Reshaping a nanobody against ribosomal protein uL23

The surface this nanobody covers is assembled from three stretches of the target: a helix and strand near the start of the chain, the end of a middle helix, and a helix and loop near the tail. Together they offer hydrophobic side chains, exposed backbone and an acidic edge. The target is large ribosomal subunit protein uL23 from Methanococcus maripaludis.

Target sequence: MDAFDVIKTPIVSEKTMKLIEEENRLVFYVERKATKADVRAAIKELFDAEVADINTSITPKGKKKAYITLKDEYNAGEVAASLGIY

Starting nanobody: EVQLVESGGGLVKPGGSLRLSCAASGFPLGARNMFWFRQAPGKEREFVSAIYSSGRTKYADSVKGRFTISRDNAKNSLYLQMNSLRAEDTAVYYCVTFRVEFGELFYYWGQGTLVTVSS

The two are predicted to dock like this:
Amino acid sequence: MDAFDVIKTPIVSEKTMKLIEEENRLVFYVERKATKADVRAAIKELFDAEVADINTSITPKGKKKAYITLKDEYNAGEVAASLGIY
Amino acid sequence: EVQLVESGGGLVKPGGSLRLSCAASGFPLGARNMFWFRQAPGKEREFVSAIYSSGRTKYADSVKGRFTISRDNAKNSLYLQMNSLRAEDTAVYYCVTFRVEFGELFYYWGQGTLVTVSS
């Protein structure tokens, strides 16, 4: 699956900003049909980052959330900065 | 406003070279992850190359060793040097970036520049 079709939009809130800083974790809405393997590949292609762990859930509105923890060699804050998140 | 304008495409013989340019405006190009994609007629778009804000580069296997991505932050421009061109490199080439605005992810594509590799 094309990486641009997998990653839909970051979830930006006070809670998710703490996840970035404290847990090296990003939260995105992703394509409903995307697998964890698709998400891992997309993060590597779009941000040049390796994933340590992925957790997904479906919201009541049917959107898929992905909680993406990067490997320690990578910084979720730098990924967020490349997106223009502050 | 974010704008990307590609240029440098044209007709070239197999084995030849071209240099594509992408002029960016509305944002500092060096702070973003920048990409080249291409789309041949009747095919899905495909990744060609990336240069990340870190300065690291990446290439599709089909172009590795033949294409070189670079940027010039003073000119706010992205480049793709294409050597040893083959017929299968014929496509419209796009400069691409993305950023979050108002909590939403936007992909920005240039208009594209046509590269034709033909005898």
């Amino acid at each position: 699956m094309d990486a641009f079709d997998v990653i839909k939009t970051p979830i930006v809130s006070e809670k998710t900003m703490k996840l970035i800083e404290e847990e090296n974790r990003l939260v995105f809405y992703v394509e409903r049909k995307a697998t964890k393997a698709d998400v891992r590949a997309a993060i590597k292609e779009l941000f040049d980052a390796e994933v340590a762990d992925i957790n997904t859930s479906i919201t009541p509105k049917g959107k898929k959330k992905a909680y993406i923890t990067l490997k320690d060699e990578y910084n979720a804050g730098e990924v967020a900065a490349s997106l223009g998140i502050y | 406003e974010v704008q990307l304008v590609e240029s440098g495409g044209g007709l070239v013989k197999p084995g030849g070279s071209l240099r594509l340019s992408c002029a960016a405006s509305g944002f500092p190009l060096g702070a973003r992850n920048m990409f080249w994609f291409r789309q041949a007629p009747g095919k899905e778009r495909e990744f060609v190359s990336a240069i990340y804000s870190s300065g690291r580069t990446k290439y599709a296997d089909s172009v590795k060793g033949r294409f070189t991505i670079s940027r010039d932050n003073a000119k706010n421009s992205l480049y793709l040097q294409m050597n040893s061109l083959r017929a299968e490199d014929t496509a419209v080439y796009y400069c691409v970036t993305f950023r979050v605005e108002f909590g939403e992810l936007f992909y920005y594509w240039g208009q594209g520049t046509l590269v034709t590799v033909s005898s």

All structures and effects on binding described here come from a structure prediction model, not from experiments. Numbering is sequential along each chain and follows no antibody scheme. Target residues are always identified as such, and the rest belong to the binder.

The starting nanobody engages the target with its three binding loops, CDR1 to CDR3, and with framework residues F37 and W109. A script chooses the substitutions, and each candidate is built from and compared with the working design, the best so far.

What happens with N33→W, R56→K and G103→L together? In CDR1, N33 hydrogen-bonds to the backbone of target L46. In CDR2, R56 forms a salt bridge with target D48, and in CDR3, G103 grazes target T9 and P10.

Prediction: The candidate ranks far lower, with no reliable binding pose. Tryptophan may be too bulky for the asparagine's place, though any of the three substitutions could be responsible.

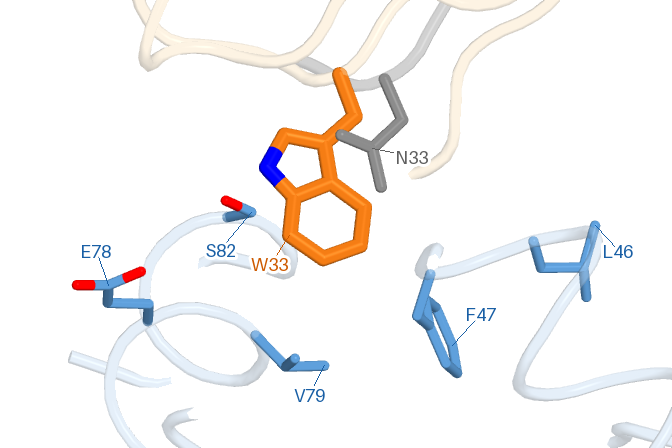
N33→W beside target L46, F47 and S82, with the old side chain in gray, the new one in orange and target residues in blue. Here and below, any dashes link polar atoms that lie close in one sampled model; the description keeps to bonds found in a majority of the models.

How do R32→P, N33→Q and V96→Y fare? R32 in CDR1 brushes target A81, S82 and G84, N33 bonds to the target L46 backbone, and V96 in CDR3 rests against target F4.

Prediction: Predicted affinity falls sharply, and the model cannot place the nanobody with confidence. Proline restricts the loop, glutamine moves the amide outward and tyrosine adds bulk, so there are several plausible causes.

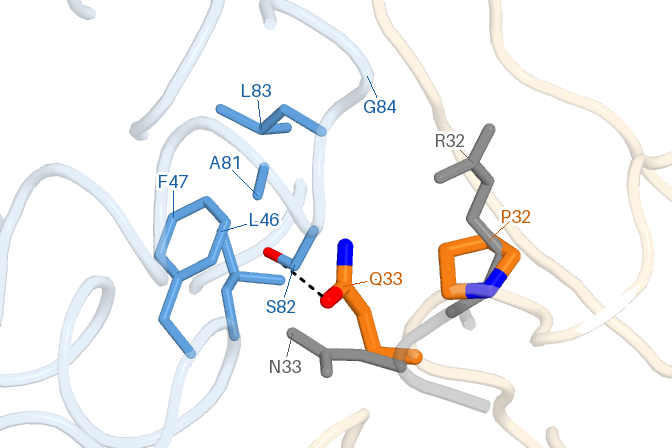
N33→Q and R32→P, with target L46, F47 and A81 through G84.

What about Y52→A with Y107→F? Y52 in CDR2 lies across target E45 through D48 and hydrogen-bonds to the target E45 backbone. Y107 in CDR3 leans on target F4 and bonds to the backbone of target F4 and I7.

Prediction: This pair ranks far lower and yields no dependable complex. Alanine removes a whole ring and phenylalanine removes a hydroxyl, which suggests that at least one of these tyrosines matters a great deal.

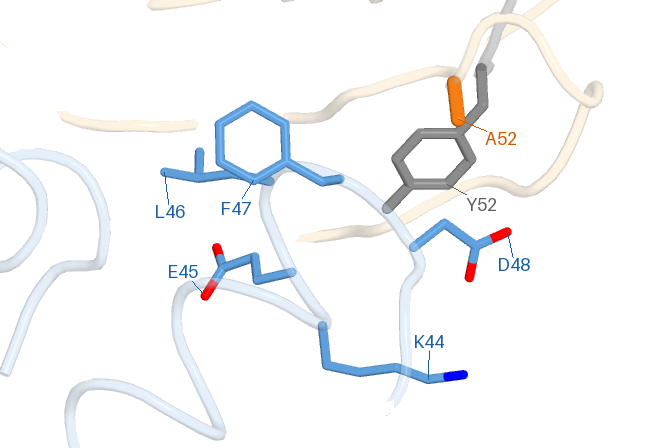
Y52→A beside target K44 through D48.

What does R32→V do alone? The arginine makes only glancing contact with target A81, S82 and G84.

Prediction: Predicted affinity rises, and R32→V enters the working design. Valine just reaches target S82, while Y52 stops packing against target E45. These contacts do not explain the gain, although a compact side chain may be easier to accommodate here than a long, charged one.

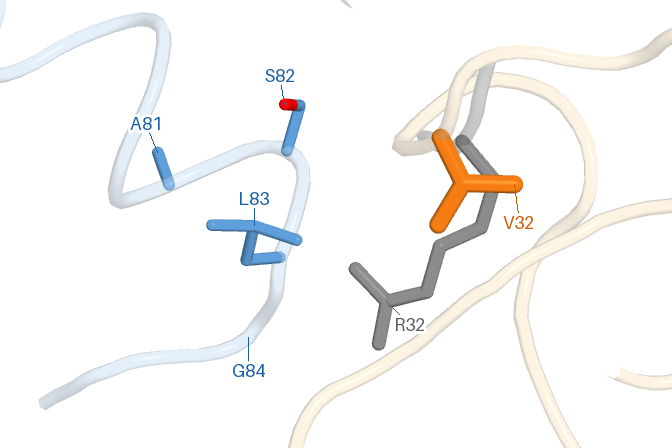
R32→V next to target A81 through G84.

Do S53→A and R56→N change the picture? In CDR2, S53 skims target S82, and R56 lies against target D48 in a salt bridge.

Prediction: The ranking is about level, so neither is kept. A53 has no stable contact, and N56 hydrogen-bonds to target D48, perhaps making up for the lost charge pair.

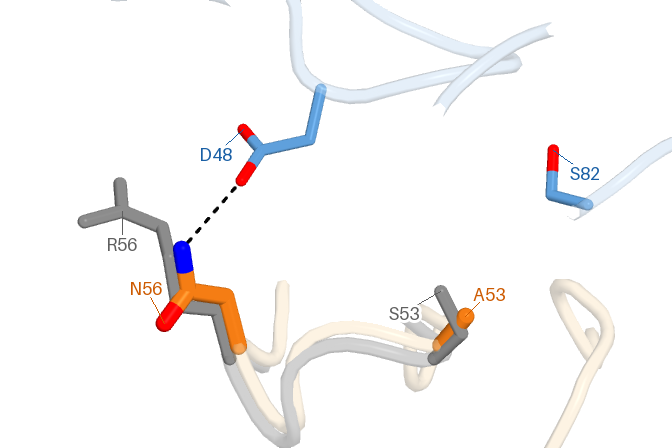
R56→N and S53→A, with target D48 and S82.

What follows from N33→D and Y107→R? Both original residues hydrogen-bond to backbone, N33 at target L46 and Y107 at target F4 and I7. The tyrosine ring also meets target F4.

Prediction: Predicted affinity drops steeply, leaving no trustworthy pose. Aspartate lacks asparagine's hydrogen-bond donor, and arginine brings charge to an aromatic contact. Either could disrupt the interface.

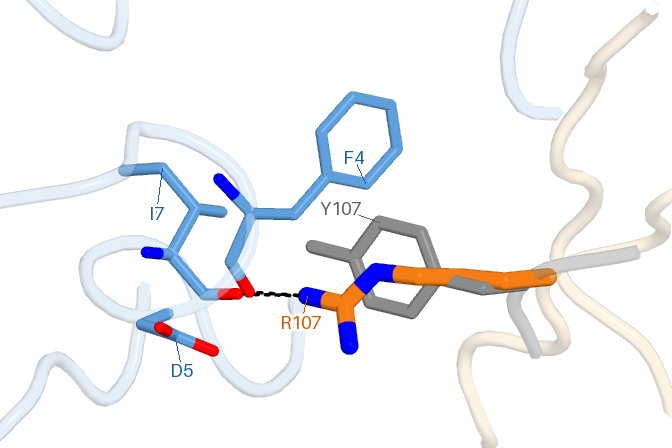
Y107→R near target F4, D5 and I7.

How does E104→I compare? This CDR3 glutamate touches target T9 only lightly.

Prediction: Predicted affinity holds steady, and the working design stays. Isoleucine makes the same faint contact, so the position probably contributes little with either side chain.

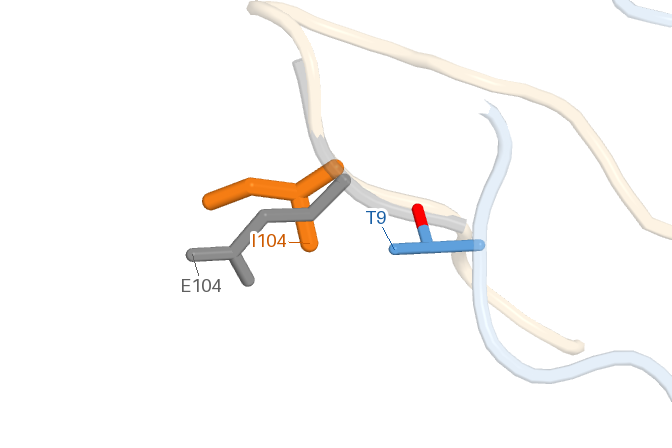
E104→I beside target T9.

Where do Y52→H, E104→Y and Y107→R land? Y52 bonds to the target E45 backbone and covers target F47 and D48. E104 grazes target T9, and Y107 holds target F4 and I7.

Prediction: They rank far lower, with no credible docking. Since position 104 has already tolerated a different side chain, the two lost tyrosines are the likelier causes.

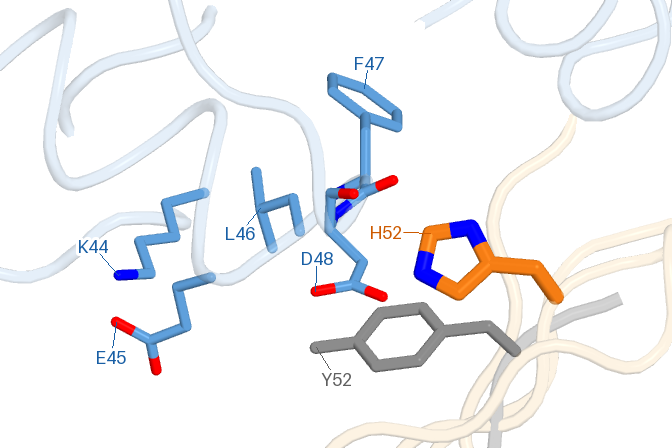
Y52→H alongside target K44 through D48.

What is the effect of N33→W, Y52→F and V96→A? N33 and Y52 hydrogen-bond to the backbone of target L46 and E45 respectively, and V96 contacts target F4.

Prediction: There is a large fall in predicted affinity, and the pose is uncertain. Phenylalanine keeps the ring but lacks the hydroxyl, tryptophan may crowd its neighbors, and alanine may leave a gap. Their effects cannot be separated.

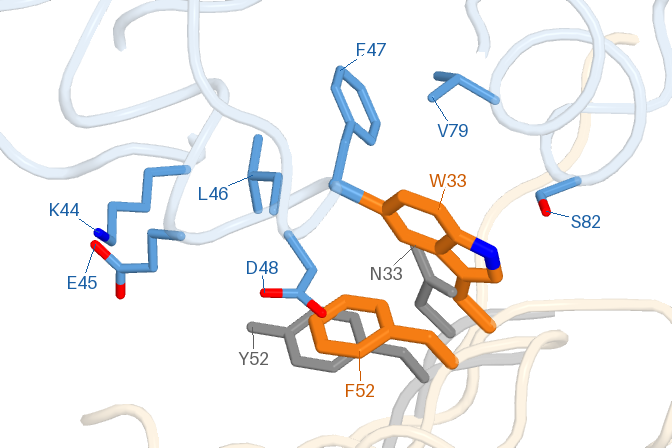
Y52→F and N33→W, with target K44 through D48, V79 and S82.

Does R99→L make a difference? R99 in CDR3 has only a marginal contact with target L83.

Prediction: The candidate ranks about the same and is set aside. Leucine brushes target S82 and L83, and Y52 picks up packing against target L46. The new side chain probably buries too little surface to count.

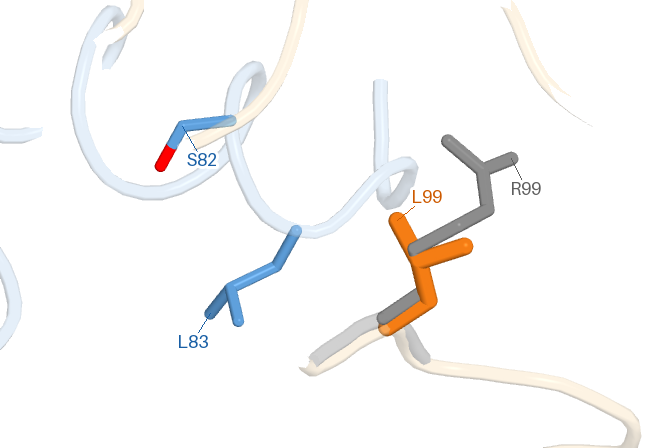
R99→L near target S82 and L83.

How about F35→R with F98→L? F35 in CDR1 sits against target L46, and F98 in CDR3 spans target L46, F47 and L83.

Prediction: Predicted affinity falls. R35 hydrogen-bonds to the target L46 backbone, and L98 retains only target L83. V32 gains packing with target S82, and L105 with target P10 and L83, but V96 leaves target F4 and L105 loses both its packing and its backbone bond with target T9. Putting charge into a hydrophobic cluster while shrinking a neighbor may shift the whole interface.

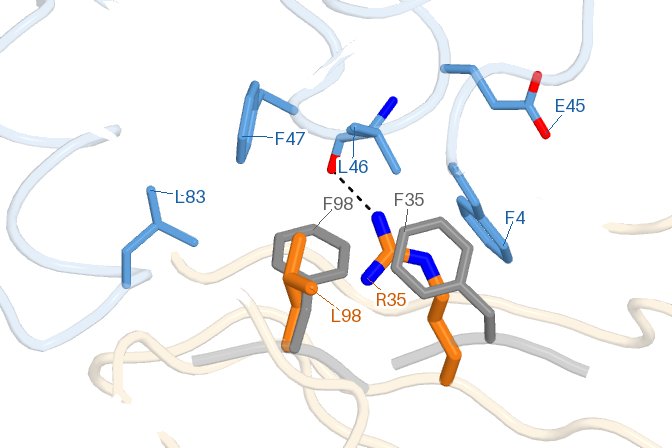
F98→L and F35→R among target F4, L46, F47 and L83.

What comes of G103→K? The glycine passes close to target T9 and P10, with little contact.

Prediction: The ranking hardly moves, and glycine stays. Lysine only skims target T9, suggesting that its side chain points into solvent.

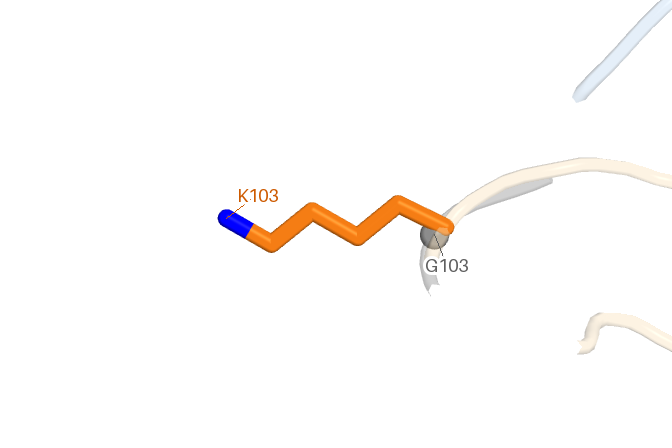
G103→K, with no target residue near enough to draw.

What if F35→V is paired with Y52→R? F35 meets target L46, while Y52 lies on target F47 and D48 and bonds to the target E45 backbone.

Prediction: The result ranks far lower, and no convincing complex emerges. Arginine could in principle pair with the nearby acids, but losing two aromatic rings around this helix end probably costs more.

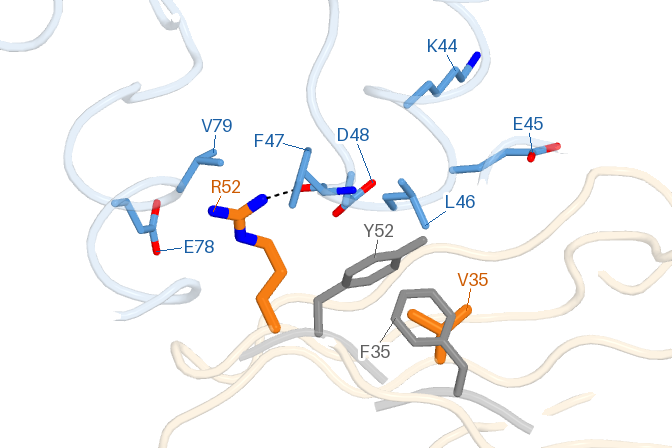
Y52→R and F35→V, with target K44 through D48, E78 and V79.

How do three CDR3 substitutions, F98→P, R99→L and F106→I, play out? F98 contacts target L46, F47 and L83, R99 grazes target L83, and F106 has no consistent partner on the target.

Prediction: The candidate ranks higher, and all three join the working design. P98 packs against target L83 alone, L99 brushes target S82 and L83, and I106 makes no lasting contact. N33 gains a hydrogen bond to target S82, while Y107 loses its bond to the target F4 backbone. Proline may steady a useful loop shape, but the gain belongs to the trio, and R99→L alone is neutral.

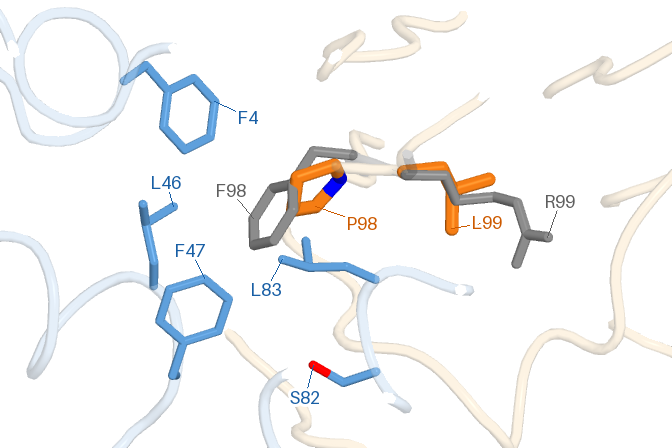
F98→P and R99→L, with target F4, L46, F47, S82 and L83.

What do R56→N and E101→T bring? R56 forms its salt bridge with target D48, and E101 in CDR3 has no regular target contact.

Prediction: Predicted affinity goes up, and both are carried forward. N56 hydrogen-bonds to target D48, and T101 remains without a steady partner. R56→N is neutral alongside S53→A, so the gain may depend on removing the glutamate, keeping S53 or having the altered CDR3. The contacts do not settle it.

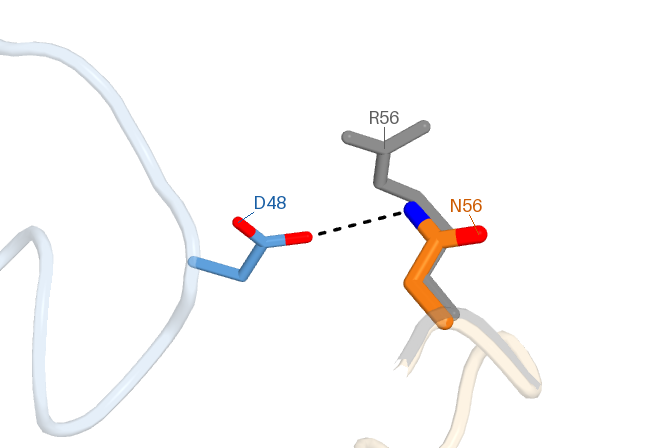
R56→N beside target D48.

Does A31→R shift the ranking? This CDR1 alanine lightly touches target A81 and S82.

Prediction: It ranks about level and is not adopted. Arginine makes the same slight contacts, as might be expected at an exposed rim.

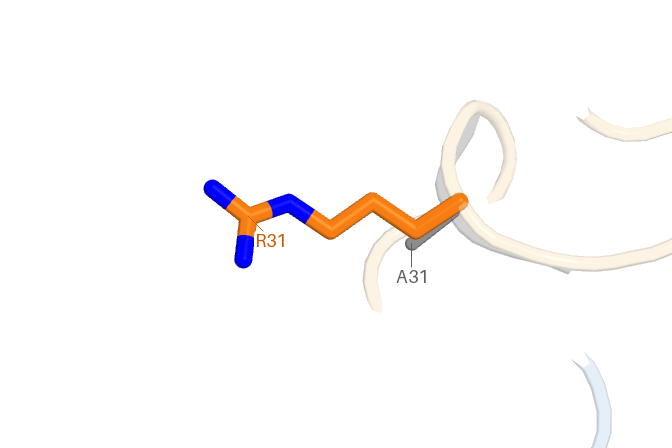
A31→R, with no target residue within drawing range.

And A31→R combined with S53→A? A31 skims target A81 and S82, and S53 just reaches target S82.

Prediction: Predicted affinity is essentially unchanged, so the working design stands. Both replacements keep those faint contacts, and the serine hydroxyl appears dispensable.

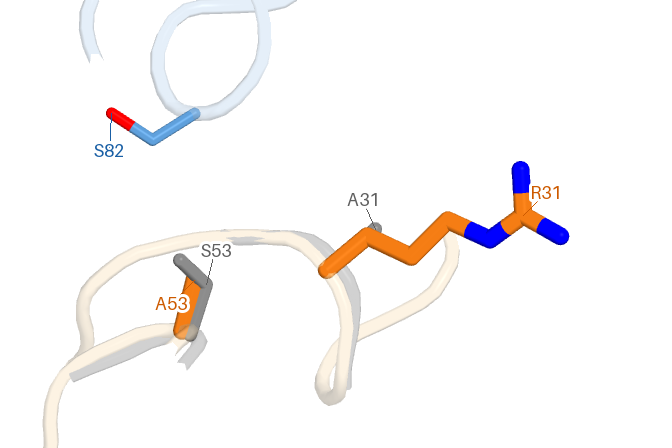
A31→R and S53→A near target S82.

What happens when S53→A comes with T57→I? S53 grazes target S82, and its CDR2 neighbor T57 has no persistent target contact.

Prediction: The rank is much the same, and neither is retained. A53 still brushes target S82 and I57 finds no steady partner, so both probably lie outside the core of the interface.

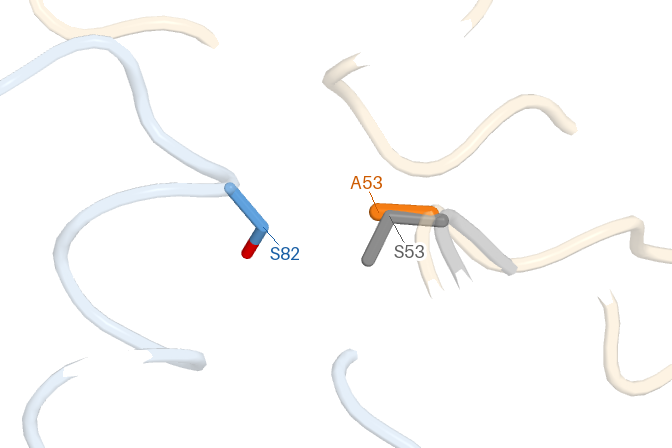
S53→A next to target S82.

What does Y52→P do alone? In the working design, the tyrosine stretches over target E45, L46, F47 and D48 and hydrogen-bonds to the target E45 backbone.

Prediction: Predicted affinity falls a long way, with no reliable pose. Here the loss traces to position 52 itself. Proline may distort CDR2, but losing tyrosine's combination of ring and hydroxyl would also fit every other candidate that changes this position.

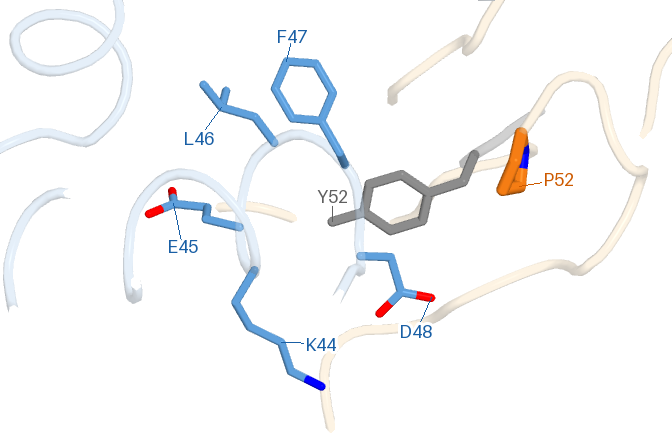
Y52→P beside target K44 through D48.

The best design overall carries R32→V, R56→N, F98→P, R99→L, E101→T and F106→I. It ranks far higher than the start, and its interface is predicted with confidence.

Final nanobody: EVQLVESGGGLVKPGGSLRLSCAASGFPLGAVNMFWFRQAPGKEREFVSAIYSSGNTKYADSVKGRFTISRDNAKNSLYLQMNSLRAEDTAVYYCVTPLVTFGELIYYWGQGTLVTVSS

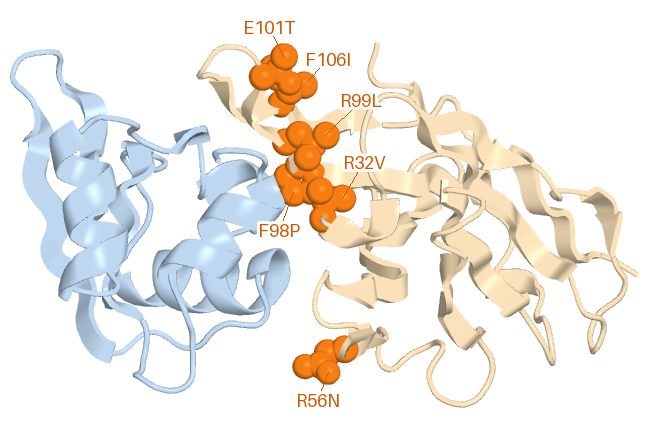
The final complex, with the target in pale blue, the binder in pale orange and side chains that differ from the start as orange spheres.

Against this target, the predictions favor hydrophobic cover combined with hydrogen bonds to exposed backbone. F37, V96, Y107 and W109 surround target F4, with Y107 also bonding to the target I7 backbone. V100 covers target P10 and I85 and pairs its backbone with that of target L83. L105 lies along target I7 through T9 and makes a backbone bond to the last of these. F37, V100, L105 and W109 are never varied, so their roles rest on the modelled contacts alone.

At the end of the middle helix, the predictions favor tyrosine at 52, an aromatic ring at 35 against target L46, and a small amide at 33 linking target L46 and S82. Target D48 takes a hydrogen bond from N56 and a salt bridge from K58. Near target S82 and L83, compact side chains are favored: valine at 32 and, together with its companion substitutions, proline at 98. Positions 31, 53, 57, 103 and 104 can accept other side chains with little predicted effect.

The main thing to avoid is replacing Y52. Every candidate that changes N33, F35, V96 or Y107 also ranks lower, although always with other substitutions present. The predictions favor keeping this core intact and free of new charge or bulk, while varying the loop positions around it.